# Designing a minibinder against a Streptomycetaceae transferase

Target, a transferase from Streptomycetaceae or possibly one domain of it: MLLRTVAAAKPGGVVAESGTGSGVGTAWLHSGLGVGARLVTVERDQELARRAAGVFAGDSRVSVLTGDWRLLEPHAPFDVFFCDGGGKRDDPGRVVELLAPGGILVLDDFTPSAEWPPRFDGEVDDLRLFYLTHPDLDATEVLTTPASSAIVAARRQAPR

Starting minibinder: MKKKKSPGFKTEDEAYKAYVKVTIEHGYIPNAEIYEEDGKWYLTAEAKKGNEYVPVVDEDEEN

Backbone model:
Amino acid sequence: MLLRTVAAAKPGGVVAESGTGSGVGTAWLHSGLGVGARLVTVERDQELARRAAGVFAGDSRVSVLTGDWRLLEPHAPFDVFFCDGGGKRDDPGRVVELLAPGGILVLDDFTPSAEWPPRFDGEVDDLRLFYLTHPDLDATEVLTTPASSAIVAARRQAPR
Amino acid sequence: MKKKKSPGFKTEDEAYKAYVKVTIEHGYIPNAEIYEEDGKWYLTAEAKKGNEYVPVVDEDEEN
Repeated sequence: MLLRTVAAAKPGGVVAESGTGSGVGTAWLHSGLGVGARLVTVERDQELARRAAGVFAGDSRVSVLTGDWRLLEPHAPFDVFFCDGGGKRDDPGRVVELLAPGGILVLDDFTPSAEWPPRFDGEVDDLRLFYLTHPDLDATEVLTTPASSAIVAARRQAPR
Repeated sequence: MKKKKSPGFKTEDEAYKAYVKVTIEHGYIPNAEIYEEDGKWYLTAEAKKGNEYVPVVDEDEEN
């Protein structure tokens, strides 16, 4: 539901996904995709990527790439970036740089923390903190289930 | 159908650079793969021309 709504909010935009996986996130993004929008998703596993490419073969708005998440880079800037695979942990600064001004970043699969700064397994969660305190993002964490949360962030636009 | 692929690159970065060049040239690449096989890196890519996808990475067939 979240992914469909965010995609629908950016009609005509570039919607990117790192980590196609089984295609669940891809399908949610696709369900909100505007007529003039494009969806570009990348998956390192060849079999998963080819299955997803088969699923979306009839929709010219969808591109499924096989390889490293940086295959997304020539398609930037992104109006929506669901970063659920490569980039999230290994190059978080670059993930932010690839967003369009006002673009929306979605990061899934966090465990809610009652503390600030947030913790995971008894230690400060530096990755979550990086995104939540990034000077170029207006970021918040929202519960997706009682036991899981996502970060939703908008890239700040240039000063008026 | 026989897949067109690049010559084997020594590094993933070289295959990525070829991918960037092909992407710039064609503007839209609905299908592309970079993969490793036998210690070398390969690129396959197809671009949309009209209603068809056509290979955009040439290879020479070796007998």

All structures and binding effects here were predicted by computation, and none was measured.

1. With Y19->H/I29->F/N31->Q, predicted binding went down from that of the starting design, which remained the running best. Y19, in the binder's first helix, had rested on target L71 and P74 and hydrogen-bonded to target H75 and the L71 backbone. Binder loop residue I29 had bonded through its backbone to target S63, while N31, in the first strand, only grazed the target. The mutant could not be placed reliably. Histidine may have been too short to replace tyrosine, but no single mutation could be blamed.

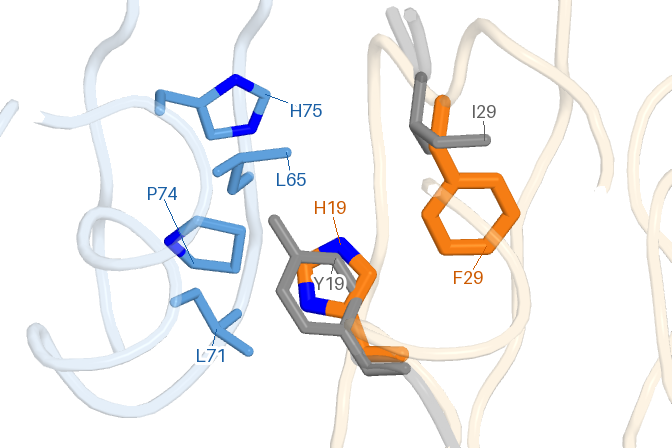
Y19->H and I29->F overlaid on the earlier pose near target L65, L71, P74 and H75, with old side chains gray, new ones orange and target residues blue. In every panel, a dashed line is a polar contact in that particular model; a bond that most other predictions lack is treated as absent in the text.

2. Relative to the running best, P30->N strengthened the predicted association and was carried forward. At the start of the binder's first strand, asparagine kept proline's backbone pairing with target V64 and traded a bond to target S63 for one to the backbone of target S60. Binder Y28 and A32 gained hydrogen bonds to the backbones of target R61 and V64, respectively. Removing the proline ring probably let the two strands pair more fully, while adding an amide able to reach the neighboring target loop.

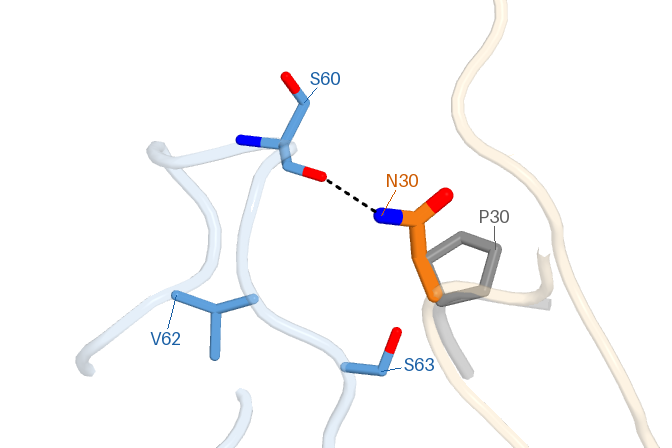
P30->N beside target S60, V62 and S63.

3. E12->R/D13->N/E33->Y greatly destabilized the modelled complex. In the binder's first helix, E12 had made little contact, but D13 had formed a salt bridge with target R70. Strand residue E33 had formed another with target R50, besides contacting target Q46 and T66. No dependable pose emerged. Removing three acids and adding an arginine plausibly suited this arginine-bearing surface poorly.

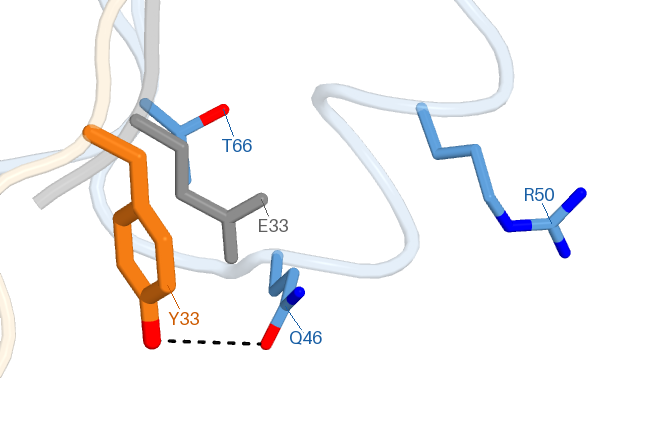
E33->Y with target Q46, R50 and T66.

4. The binder with Y28->M/N31->L was predicted to outbind the running best and replaced it. In the loop before the first strand, Y28 had lain against target R38 and hydrogen-bonded to target S63 and the R61 backbone. Methionine gave up those bonds and lay against both arginines, whose long aliphatic stems can accommodate a flexible nonpolar neighbor. L31, like the asparagine before it, only brushed target A53 and V64. Either mutation could have supplied the gain.

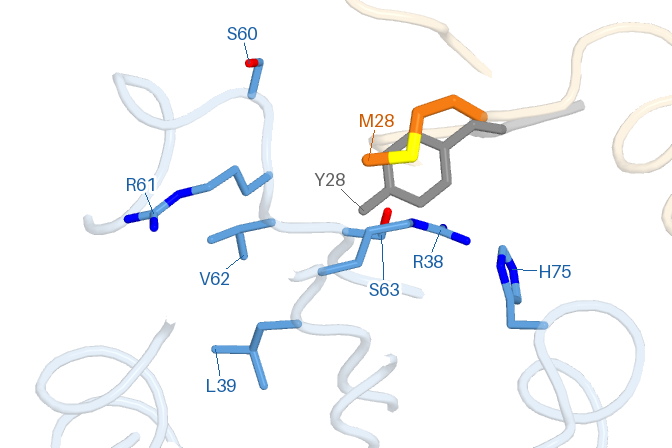
Y28->M among target residues including R38, R61, S63 and H75.

5. With I29->P, the binder was predicted to grip the target far worse. The backbone of I29 had hydrogen-bonded to target S63, and the mutant had no trustworthy pose. Proline restricts a loop's shape, but the contacts did not reveal the cause of the loss.

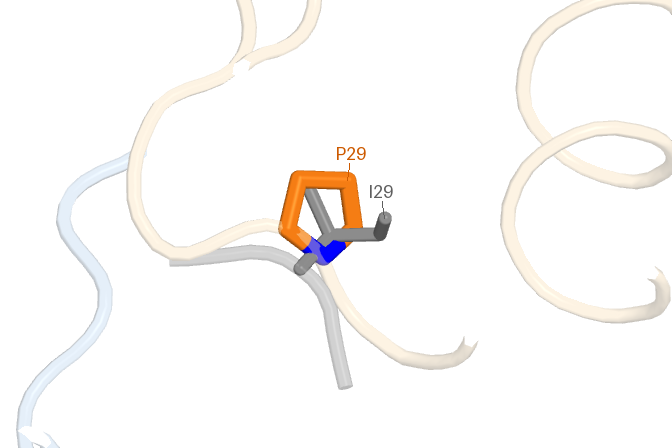
I29->P, with no target residue close enough to be drawn.

6. Predicted binding with I29->P/E61->D went down. Here P29 kept the backbone bond to target S63, and binder position 61, in the tail, made no lasting contact as either acid. Binder M28 gained packing against target V40 and S63, and binder T23 shifted from target P74 to H75, while binder Y16 lost a hydrogen bond to target E73. Proline could therefore fit the interface, although this combination was not kept.

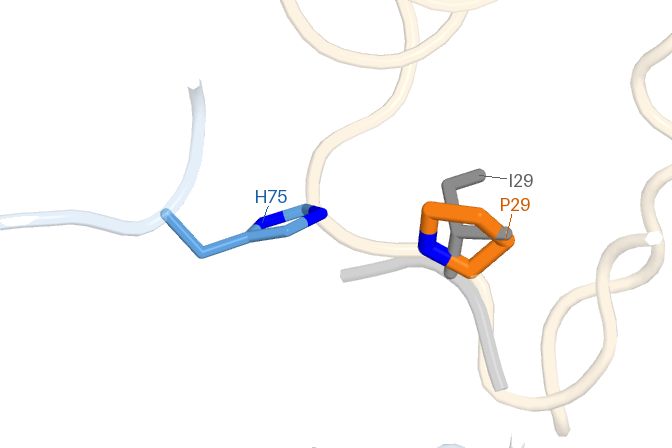
I29->P near target H75.

7. Relative to the running best, Y16->W/I29->L/A32->Y sharply weakened the predicted association. Helix residue Y16 had packed against target R70 and L71 and hydrogen-bonded to target E73 and the R70 backbone. Binder I29 had bonded through its backbone to target S63, and A32 to the backbones of target V64 and T66. The mutant's position was uncertain. Two larger aromatic side chains may have crowded the interface, though their effects were not separated.

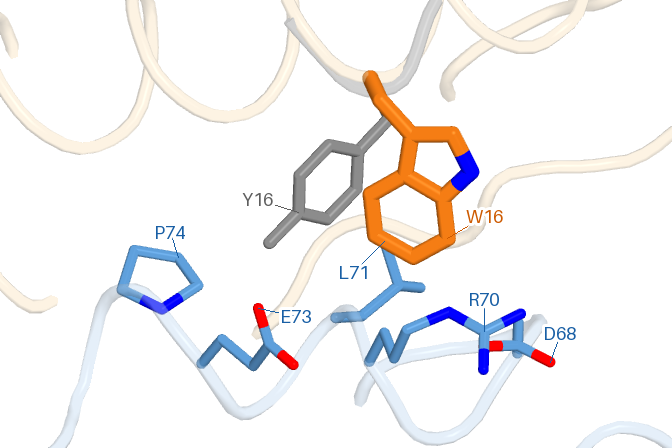
Y16->W overlaid on the earlier pose near target D68, R70, L71, E73 and P74.

8. N30->Y strongly destabilized the modelled complex. Tyrosine preserved the strand pairing with target V64 but lost asparagine's hydrogen bonds to the backbones of target S60 and V62. Binder K48 and Y53 also lost their bonds to the backbone of target A57. A compact amide apparently fitted against this target loop in a way that a bulky ring could not.

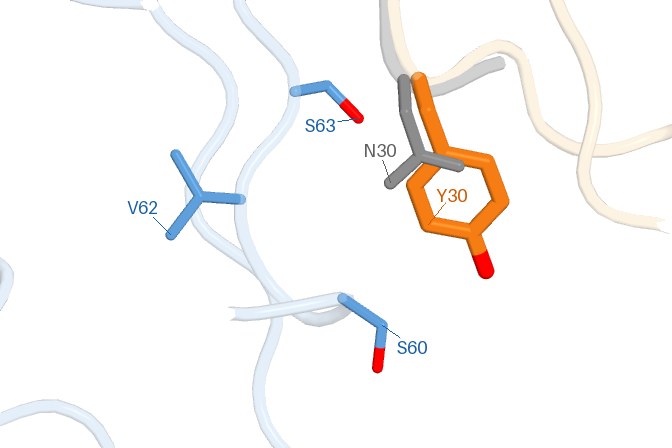
N30->Y beside target S60, V62 and S63.

9. The binder with I24->E/I29->P/E37->K was predicted to outbind the running best, and all three mutations were carried forward. Neither binder position 24, in the first helix, nor 37, in the first strand, touched the target consistently before or after. P29 retained the backbone bond to target S63. Binder M28 added packing on target V40 and S63 and binder T23 on target H75, while binder Y16 lost its bond to target E73. Much the same had happened in mutant 6, so these contacts did not explain the gain. Proline's effect evidently depended on the accompanying mutations.

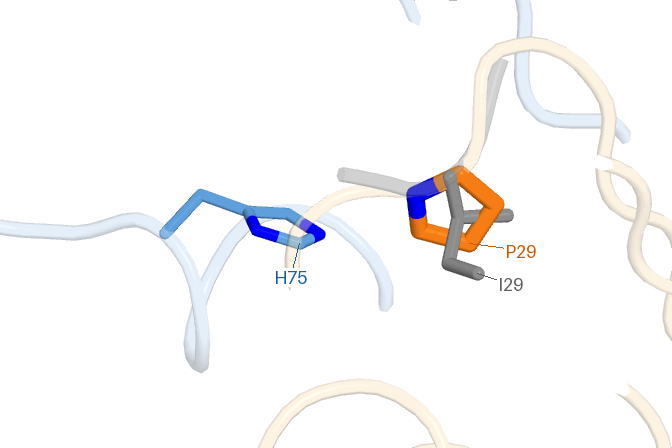
I29->P near target H75.

10. With N30->V/E33->T, the binder was predicted to grip the target much worse. Valine lost the hydrogen bonds to target S60, V62 and V64 and merely skimmed target L65. Further along the binder strand, threonine still touched target T66 but no longer reached target Q46. Both mutations removed polar contacts, and the valine was consistent with the need for a small hydrogen-bonding side chain suggested by mutant 8.

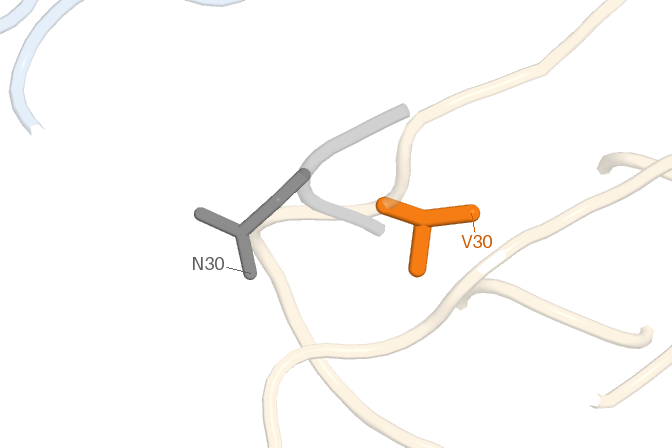
N30->V, with the old binder overlaid on the new pose and no target residue close enough to be drawn.

11. Predicted binding with I34->Y fell steeply. Both side chains packed against target L71, and this binder strand position kept its backbone pairing with target T66. The contacts thus left the loss unexplained, although a large polar ring may have fitted against the leucine less well than isoleucine did.

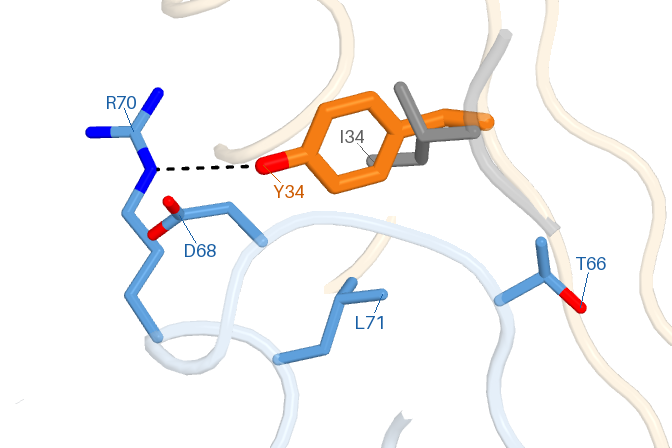
I34->Y with target T66, D68, R70 and L71.

12. Relative to the running best, Y16->E/Y19->M greatly weakened the predicted association. Together, these binder helix tyrosines had covered target R70, L71 and P74 and hydrogen-bonded to target H75 and the R70 backbone. No reliable pose was found without them. Losing both rings probably stripped much of the cover from this patch, and glutamate also brought a charge near its nonpolar residues.

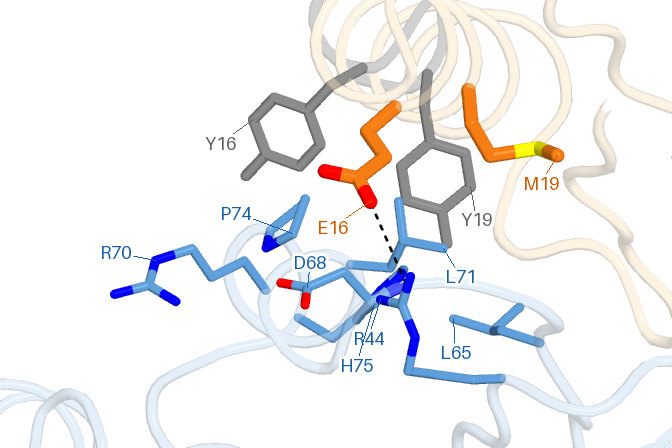
Y16->E and Y19->M near target residues including R70, L71, P74 and H75.

13. I34->V destabilized the modelled complex. Valine retained the backbone pairing with target T66 and the packing on target L71. Binder Y16, Y19 and E33 even gained contacts with target E73, H75 and R50, respectively, so the contacts alone did not account for the decline. With tyrosine much worse and the smaller valine also worse, isoleucine seemed to offer the most suitable size and shape.

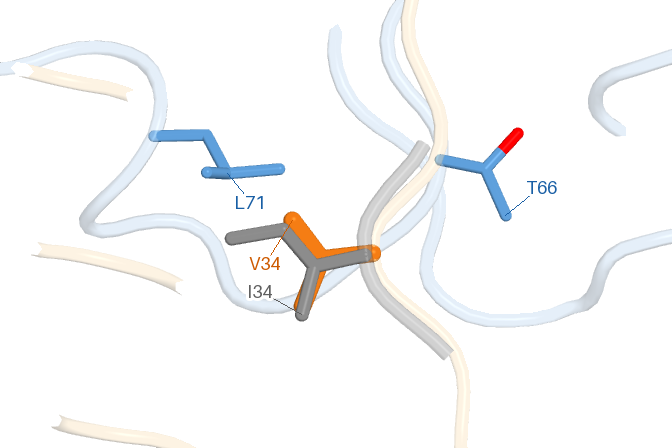
I34->V with target T66 and L71.

14. The binder with Y16->N roughly matched the running best in predicted binding and was not adopted. Asparagine touched only target L71, giving up tyrosine's contacts with target R70 and P74. Binder D13 lost its salt bridge to target R70, and binder E33 its packing on target Q46. In exchange, binder E12 formed a salt bridge with target R44, and binder Y19 and L31 packed on target L65 and A53, respectively. These gains may have offset the losses, making the ring at binder position 16 dispensable.

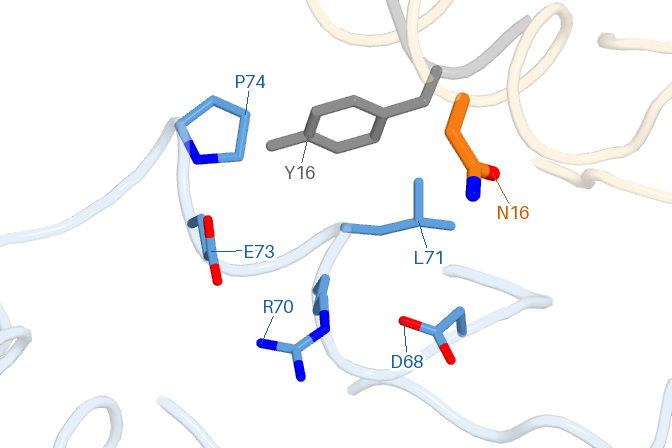
Y16->N near target D68, R70, L71, E73 and P74.

15. With A32->I, the binder was predicted to grip the target far worse. A32 had sat in the middle of the paired binder strand, bonding backbone to backbone with target V64 and T66, and the mutant could not be positioned with confidence. Isoleucine generally favors strands, so lack of room for its branched side chain was the likelier cause.

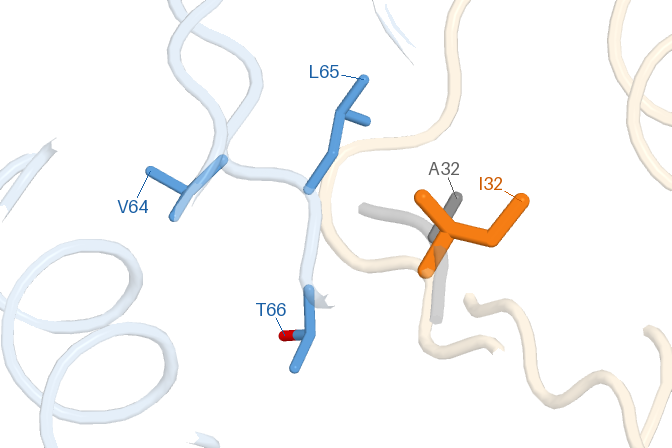
A32->I against target V64, L65 and T66.

16. Predicted binding with Y16->D/A32->D/K48->L dropped sharply. Binder Y16 had covered target R70, L71 and P74, and A32 had paired with the target strand. K48, in the binder's second strand, had touched target S60 and hydrogen-bonded to the backbone of target A57, which a leucine side chain cannot do. The mutant had no dependable pose. A charged group at the apparently cramped position 32 was a plausible culprit, but it was not tested alone.

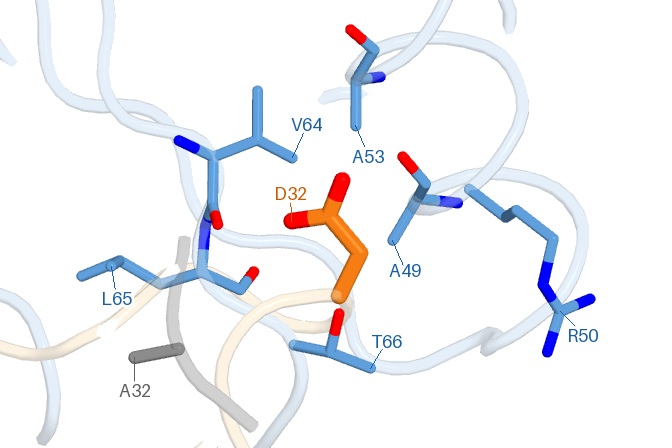
A32->D overlaid on the earlier pose near target residues including R50, V64, L65 and T66.

17. Relative to the running best, A32->Y severely weakened the predicted association. Where alanine had paired with target V64 and T66, tyrosine yielded no reliable complex. As with isoleucine, a larger side chain probably kept the strands apart. This mutation alone could have accounted for the loss in mutant 7.

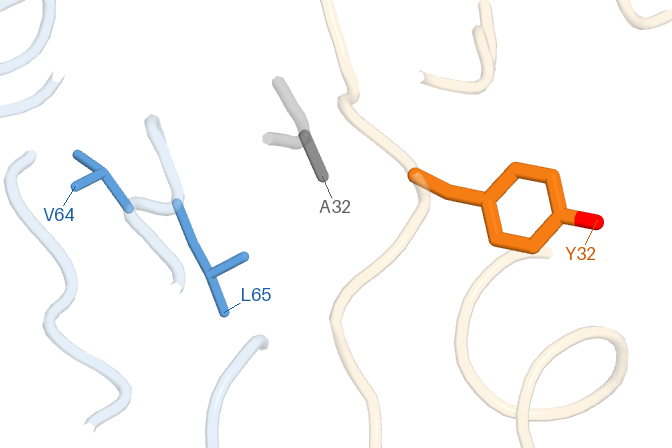
A32->Y overlaid on the earlier pose beside target V64 and L65.

The best design overall was mutant 9, which carried I24->E/Y28->M/I29->P/P30->N/N31->L/E37->K. It was predicted to bind far better than the starting design, with a confidently modelled interface.

Final sequence: MKKKKSPGFKTEDEAYKAYVKVTEEHGMPNLAEIYEKDGKWYLTAEAKKGNEYVPVVDEDEEN

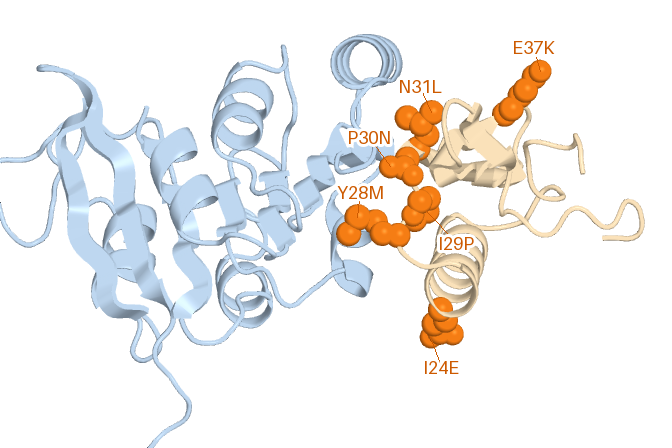
The final complex, with the target pale blue, the binder pale orange and side chains that differ from the start shown as orange spheres.

Against this target, the predictions favored a binder strand paired with target V64 and T66 through binder positions 30, 32 and 34. These did best with asparagine at 30 to bond to the backbones of target S60 and V62, a small alanine at 32, and isoleucine at 34 against target L71. Beside the strand, the best design laid M28 across target R38, V40, S63 and H75, and held the target A57 backbone with K48 and Y53.

The binder helix covered target L71, P74 and H75, with Y16, Y19 and T23 sharing the work. Position 16 tolerated asparagine, whereas Y19 was replaced only in combinations that scored as weaker predicted binders. The same caveat applied to binder D13 and E33, which contacted target R70 and Q46, respectively. The predictions argued against enlarging binder position 32, putting tyrosine at 30 or 34, shortening I34, or removing the interface acids together. Proline at binder position 29 was favored only in the company of E24 and K37.